User: How can a nanobody cover exposed leucine and phenylalanine side chains while accommodating the lysines and glutamates around them? That is the problem at this site on an alpha/beta hydrolase from Bacillales, possibly one domain of the protein.

Target: MVRIVQPKPLYLKGKSKAVLLLHSFTSTNRDVKKLSQFLNEHEFSCYAPIYKGHGMAPEELAFTGITDWWESVEEGYKFLKNKYSEVAVIGISLGGIFALNVGQCLST

Starting nanobody: QVQLVESGGGSVQAGGSLRLSCAASGSDTTILVAGWYRQAPGKQRELVAAITISGMANYADFVKGRFTISRDNAKNTVYLQMNSLKPEDTAVYYCKALILDLNAPNLLNEYWGQGTQVTVSS

Modelled complex:
Amino acid sequence: MVRIVQPKPLYLKGKSKAVLLLHSFTSTNRDVKKLSQFLNEHEFSCYAPIYKGHGMAPEELAFTGITDWWESVEEGYKFLKNKYSEVAVIGISLGGIFALNVGQCLST
Amino acid sequence: QVQLVESGGGSVQAGGSLRLSCAASGSDTTILVAGWYRQAPGKQRELVAAITISGMANYADFVKGRFTISRDNAKNTVYLQMNSLKPEDTAVYYCKALILDLNAPNLLNEYWGQGTQVTVSS
Repeated sequence: MVRIVQPKPLYLKGKSKAVLLLHSFTSTNRDVKKLSQFLNEHEFSCYAPIYKGHGMAPEELAFTGITDWWESVEEGYKFLKNKYSEVAVIGISLGGIFALNVGQCLST
Repeated sequence: QVQLVESGGGSVQAGGSLRLSCAASGSDTTILVAGWYRQAPGKQRELVAAITISGMANYADFVKGRFTISRDNAKNTVYLQMNSLKPEDTAVYYCKALILDLNAPNLLNEYWGQGTQVTVSS
């Protein structure tokens, strides 16, 4: 039996301004690791979630949908918003669509 | 070839102002994040300010309130407006950026500028 190491959300602490980084469909937060590290080097706090079902066996992804993935995004945004004075969102591909949706639906 | 081209350095008396510019060359390039660093003689290079593609900025504690980082995405350029300059601000100022280059094999690459001298006389 091959064991799959479950990937973890990436959280890098910096100063009071934070960035939520959103990965692409079927990928993980590895897509945004270099950007997260560069931002953190420049003293931004960074959080990059992994969407529900991503980074696991293919059948686990198949049992999830866009609503499950959005829940991961929403939780990440609320997590940062509760801790930091300013939160920006940067996303790749599907993560870019989610970033636009955060701006429209969650930011106030 | 992507290059960061710095300009705006020079000599100024204490209390004066300078505006540094850092422009990324090349079509299909985007500065995702950029920072200004400085290095005075005999000192370590230190972060001065940084800005994201969305315009969110960070500042080192020593320069907050006197310097403003900004960007013009249409010109692919980042600026550092330096006001109320002090002799202690004398240094070589460097631009560093993470650039998305759609023509590059790795897409995301880090670049340094060559530096521009800022000299503040008392």

Advisor: Numbering each chain sequentially, binder L32, V33 and L98 cover the target helix bearing L35, F38 and L39, while CDR2 surrounds target F44. Binder K96 and D61 pair with target E41 and K15. All structures and outcomes here are computed, and none has been checked by experiment. Each step is compared with the template, the best design so far.

User: What does the replacement A97V do in CDR3?

Advisor: The ranking is essentially unchanged. Alanine and valine both merely graze target F38, and the template keeps alanine.

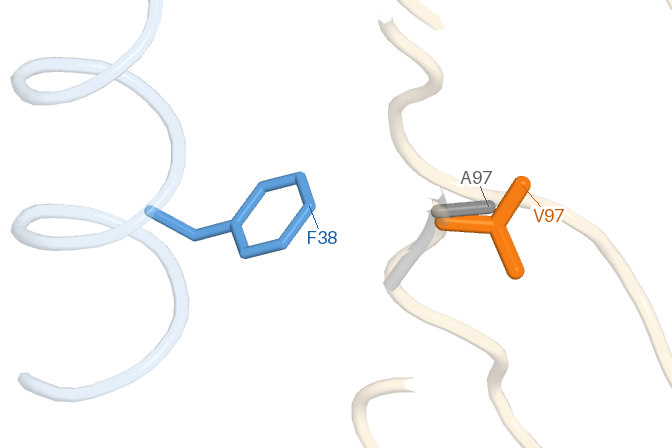
Binder A97V beside target F38, with the old side chain gray, the new one orange and target residues blue. The close-ups each come from a single predicted structure, whose polar contacts are dashed; the text goes by what most predictions agree on, which may be fewer bonds.

User: And K96L, next door?

Advisor: It ranks far lower. The lysine lies against target F38 and forms a salt bridge with E41, while the variant cannot be placed reliably. Leucine is hydrophobic but uncharged, so losing the ion pair is a plausible cause.

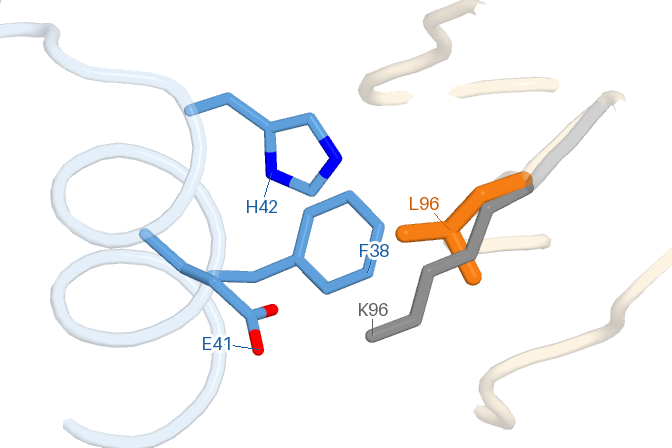
Binder K96L, laid onto the earlier pose, with target F38, E41 and H42.

User: What about N58R in CDR2?

Advisor: This is expected to hurt badly. Asparagine rests on target F44 and hydrogen-bonds to the backbone of H42 and E43. No dependable pose emerges with arginine, whose length and charge may fit poorly here.

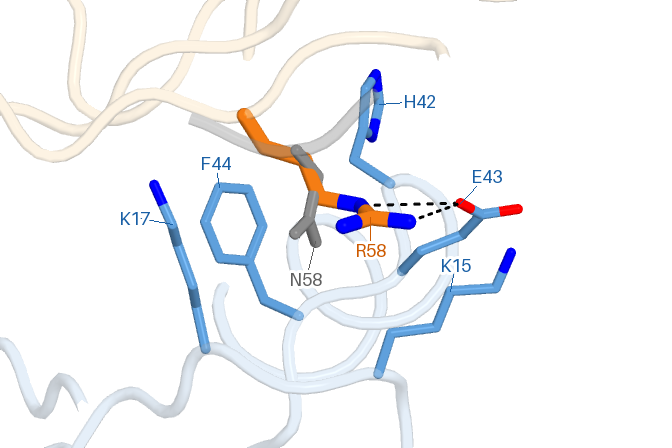
Binder N58R with target K15, K17, H42, E43 and F44.

User: How does N106D/L108M fare in CDR3?

Advisor: It ranks higher and becomes the template. Position 106 has no lasting target contact before or after, and 108 keeps its backbone hydrogen bond to target K34. These contacts don't explain the gain, and neither replacement can be credited alone.

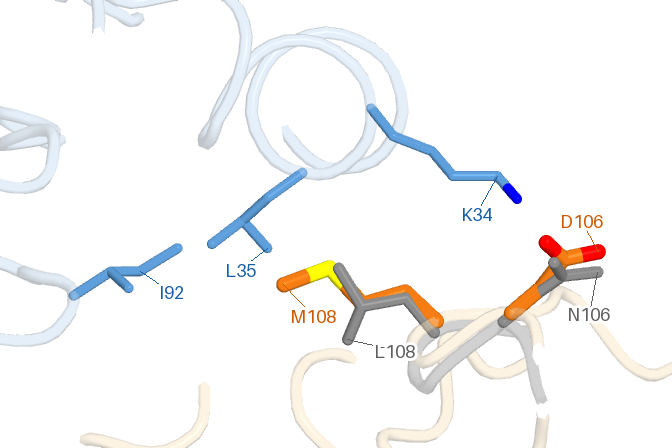
Binder N106D/L108M with target K34, L35 and I92.

User: And L98M in the same loop?

Advisor: It ranks about level, so leucine stays. Methionine keeps target L35 and F38 and reaches K34, while binder L32 and M108 gain contact with L35. The extra contact brings no evident benefit.

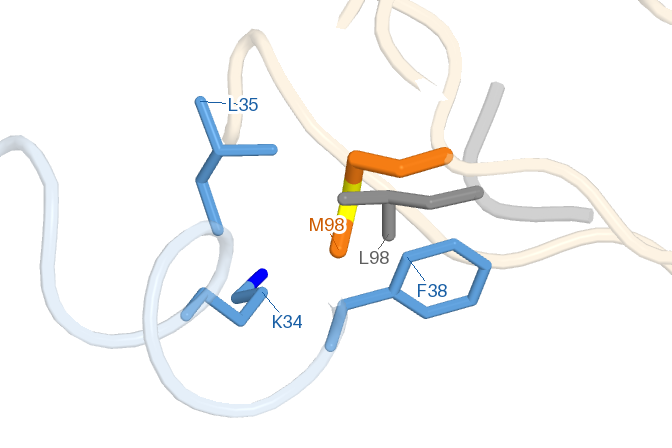
Binder L98M with target K34, L35 and F38.

User: What happens with M56E/N109M?

Advisor: The pair ranks far lower, with no reliable pose. In the template, M56 of CDR2 nestles among target K17, F44, E86 and A88, while N109 of CDR3 only brushes K34. A carboxylate near target F44 and E86 could be costly, though this step doesn't separate the replacements.

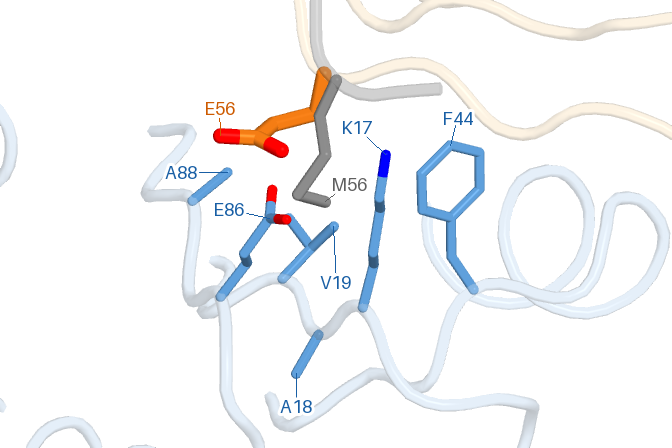
Binder M56E with target K17, F44, E86, A88 and their neighbors.

User: What does G35F do in CDR1?

Advisor: It is expected to hurt greatly. Glycine just reaches target H42, and the variant has no trustworthy placement. There is probably no room for a ring.

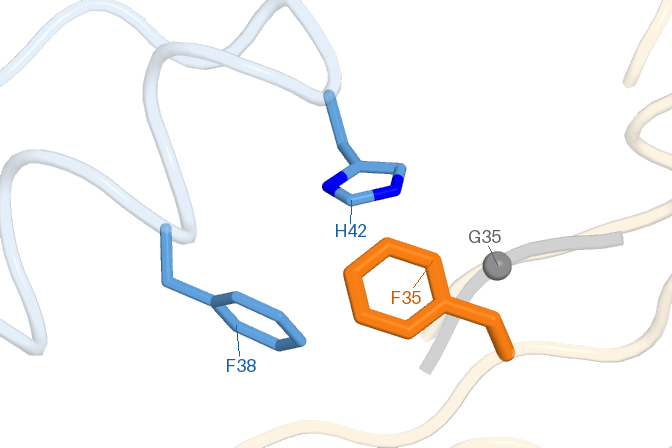
Binder G35F with target F38 and H42.

User: And Y59F in CDR2?

Advisor: The ranking holds steady, and tyrosine stays. Either ring only skims target K15, suggesting that the hydroxyl adds little.

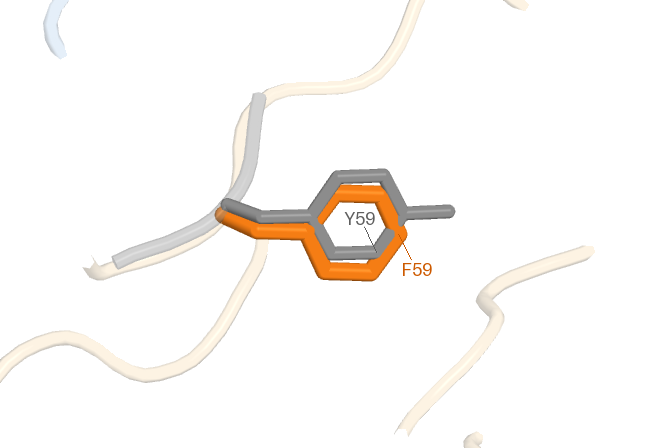
Binder Y59F, with no target residue close enough to draw.

User: How about A57T nearby?

Advisor: It makes no appreciable difference and isn't kept. The hydrogen bond to target K17 comes from the backbone, which threonine supplies equally. Binder M56 also picks up target V87.

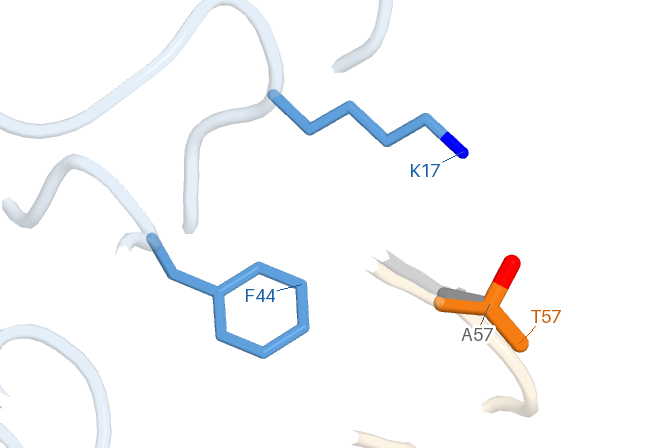
Binder A57T with target K17 and F44.

User: What comes of N103S/N109D in CDR3?

Advisor: This step roughly ties with the template, which stands. Position 103 makes no consistent contact either way. Aspartate at 109, despite its complementary charge, only grazes target K34, as asparagine does.

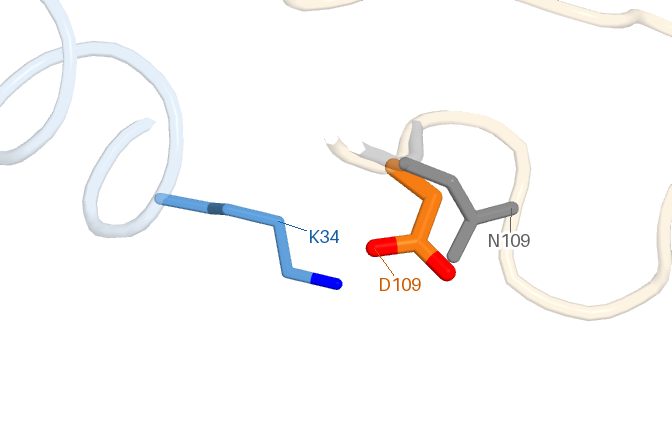
Binder N109D with target K34.

User: And T52H in CDR2?

Advisor: It ranks about the same, so threonine stays. Histidine extends beyond target F44 to L39 and I90, and binder L32 and M56 gain target L35 and V87, respectively. Binder A50 loses F44, however, which may offset those additions.

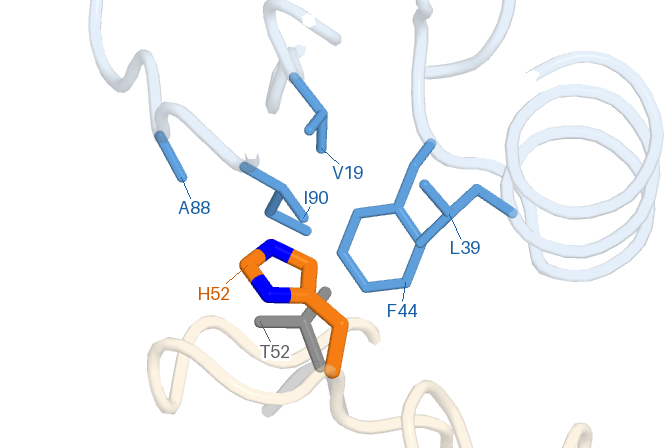
Binder T52H with target V19, L39, F44, A88 and I90.

User: What about A50S, also in CDR2?

Advisor: That ranks lower. Alanine sits against target H42 and F44. Serine keeps H42 and hydrogen-bonds to its backbone, and binder L32 gains target L35, but position 50 loses F44. A nonpolar contact seems worth more here than the new bond.

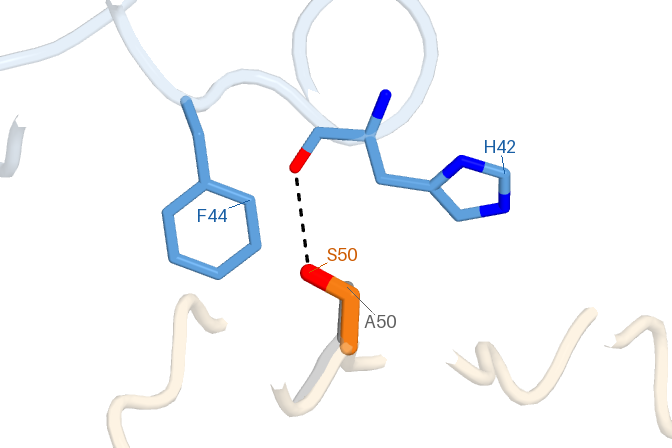
Binder A50S with target H42 and F44.

User: How does T52V do?

Advisor: It is expected to help and joins the template. Both side chains lie against target F44. Valine has nearly threonine's shape with a methyl in place of the hydroxyl, which probably suits the aromatic neighbor better.

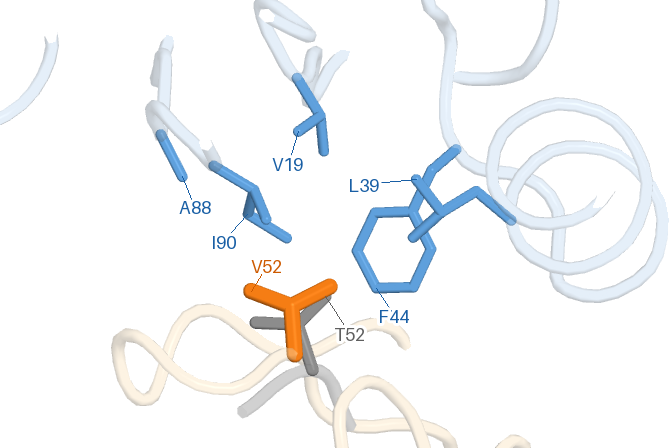
Binder T52V with target V19, L39, F44, A88 and I90.

User: And L100R in CDR3?

Advisor: This ranks higher and is carried forward. Leucine has no stable target contact, and arginine only brushes target I92, so the contacts leave the gain unexplained.

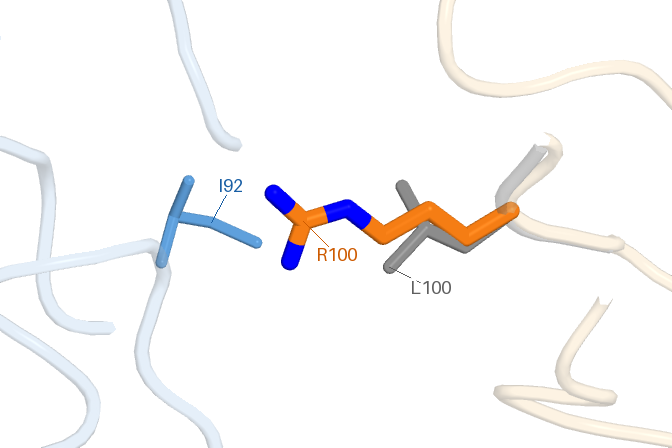
Binder L100R with target I92.

User: What does E110Y do in that loop?

Advisor: It ranks much lower. Glutamate lies against target F38, albeit near the like-charged E41. Tyrosine leaves F38 and scarcely reaches target K34, while binder L47 and A50 lose target E43 and F44, respectively. The bulky ring may shift the wider interface.

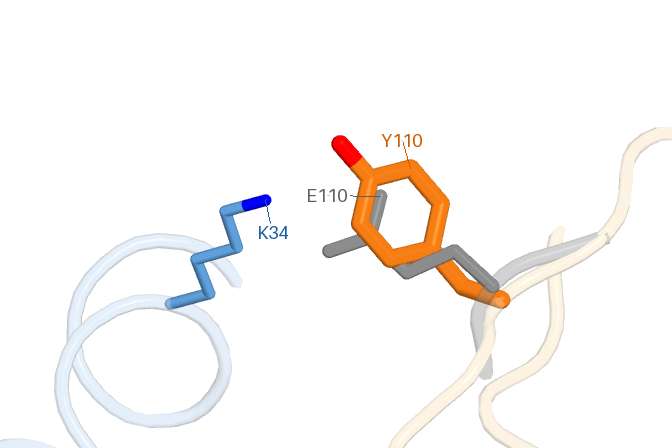
Binder E110Y with target K34, the old binder laid onto the new pose.

User: And E110Q?

Advisor: The result is about even, and glutamate stays. Glutamine preserves the contact with target F38 and removes the like charge near E41. Fit against F38 therefore seems to matter more than charge.

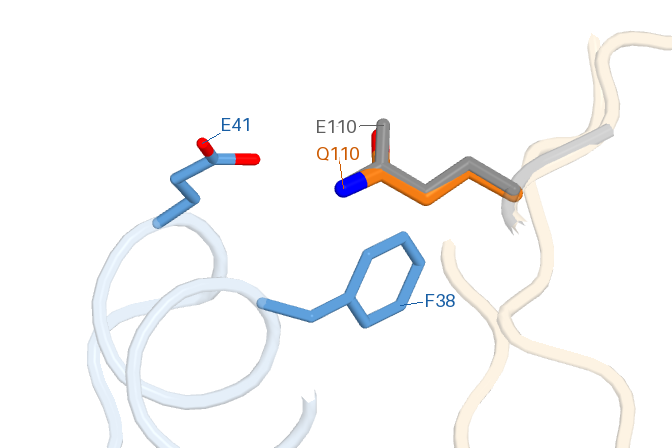
Binder E110Q with target F38 and E41.

User: What about A50L/R100L?

Advisor: Together they are expected to hurt severely. L50 still meets target H42 and F44, and position 100 still grazes I92. Binder L47 loses target E43, V52 loses F44, and N58 trades its bond to the H42 backbone for one to target K17, while binder M108 gains packing against K34. Leucine at 50 may crowd its neighbors, but this step also undoes the helpful L100R.

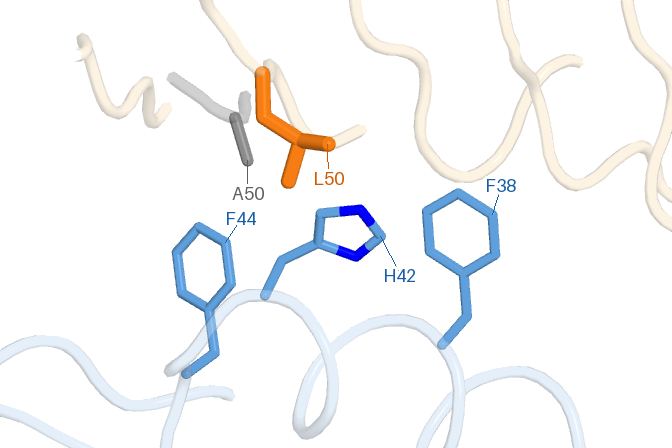
Binder A50L with target F38, H42 and F44.

User: How does Y59E fare?

Advisor: Its rank is comparable, leaving the template unchanged. The faint contact with target K15 disappears, as do binder D61's salt bridge to K15 and N58's bonds to the target backbone at H42 and E43. Those polar links appear dispensable, at least in this variant.

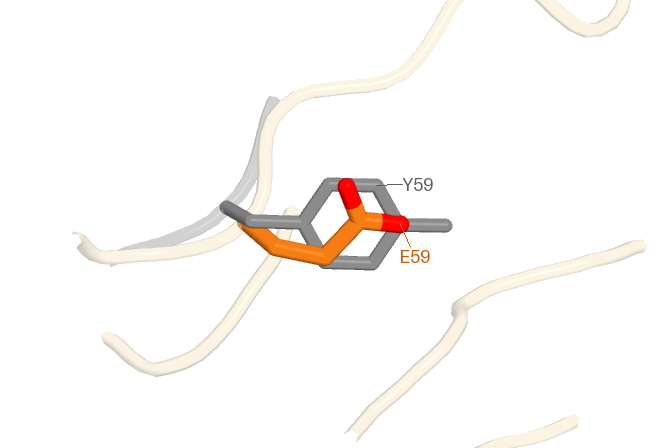
Binder Y59E, with no target residue near enough to show.

User: Which design is best overall?

Advisor: The one carrying T52V/L100R/N106D/L108M ranks far higher than the start, with moderate confidence in its predicted interface.

Final nanobody: QVQLVESGGGSVQAGGSLRLSCAASGSDTTILVAGWYRQAPGKQRELVAAIVISGMANYADFVKGRFTISRDNAKNTVYLQMNSLKPEDTAVYYCKALIRDLNAPDLMNEYWGQGTQVTVSS

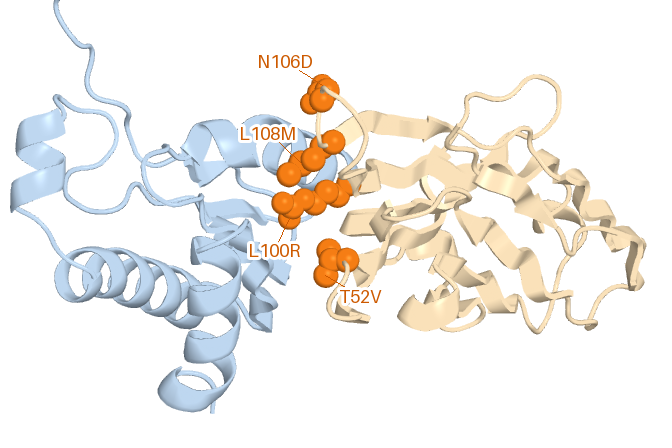
The final complex, with the target pale blue, the binder pale orange and side chains that differ from the start as orange spheres.

User: What does this target want from a binder?

Advisor: The predictions favor nonpolar cover of the right size. Binder L32, V33, L98 and M108 cover the target helix around L35 and F38, while framework Y37 and L47 meet target H42. Around target F44, they favor a small alanine at binder position 50, valine at 52, asparagine at 58 and probably methionine at 56. Beside target F38, they favor lysine at 96, paired with target E41, and glutamate or glutamine at 110. Binder R100 and the D106/M108 pair are also preferred, for unclear reasons.

They argue against bulky replacements at 35, 58, 110 and possibly 50, a hydroxyl at 50, leucine at 96 and perhaps an acid at 56. Adding contacts is not enough by itself to improve predicted binding.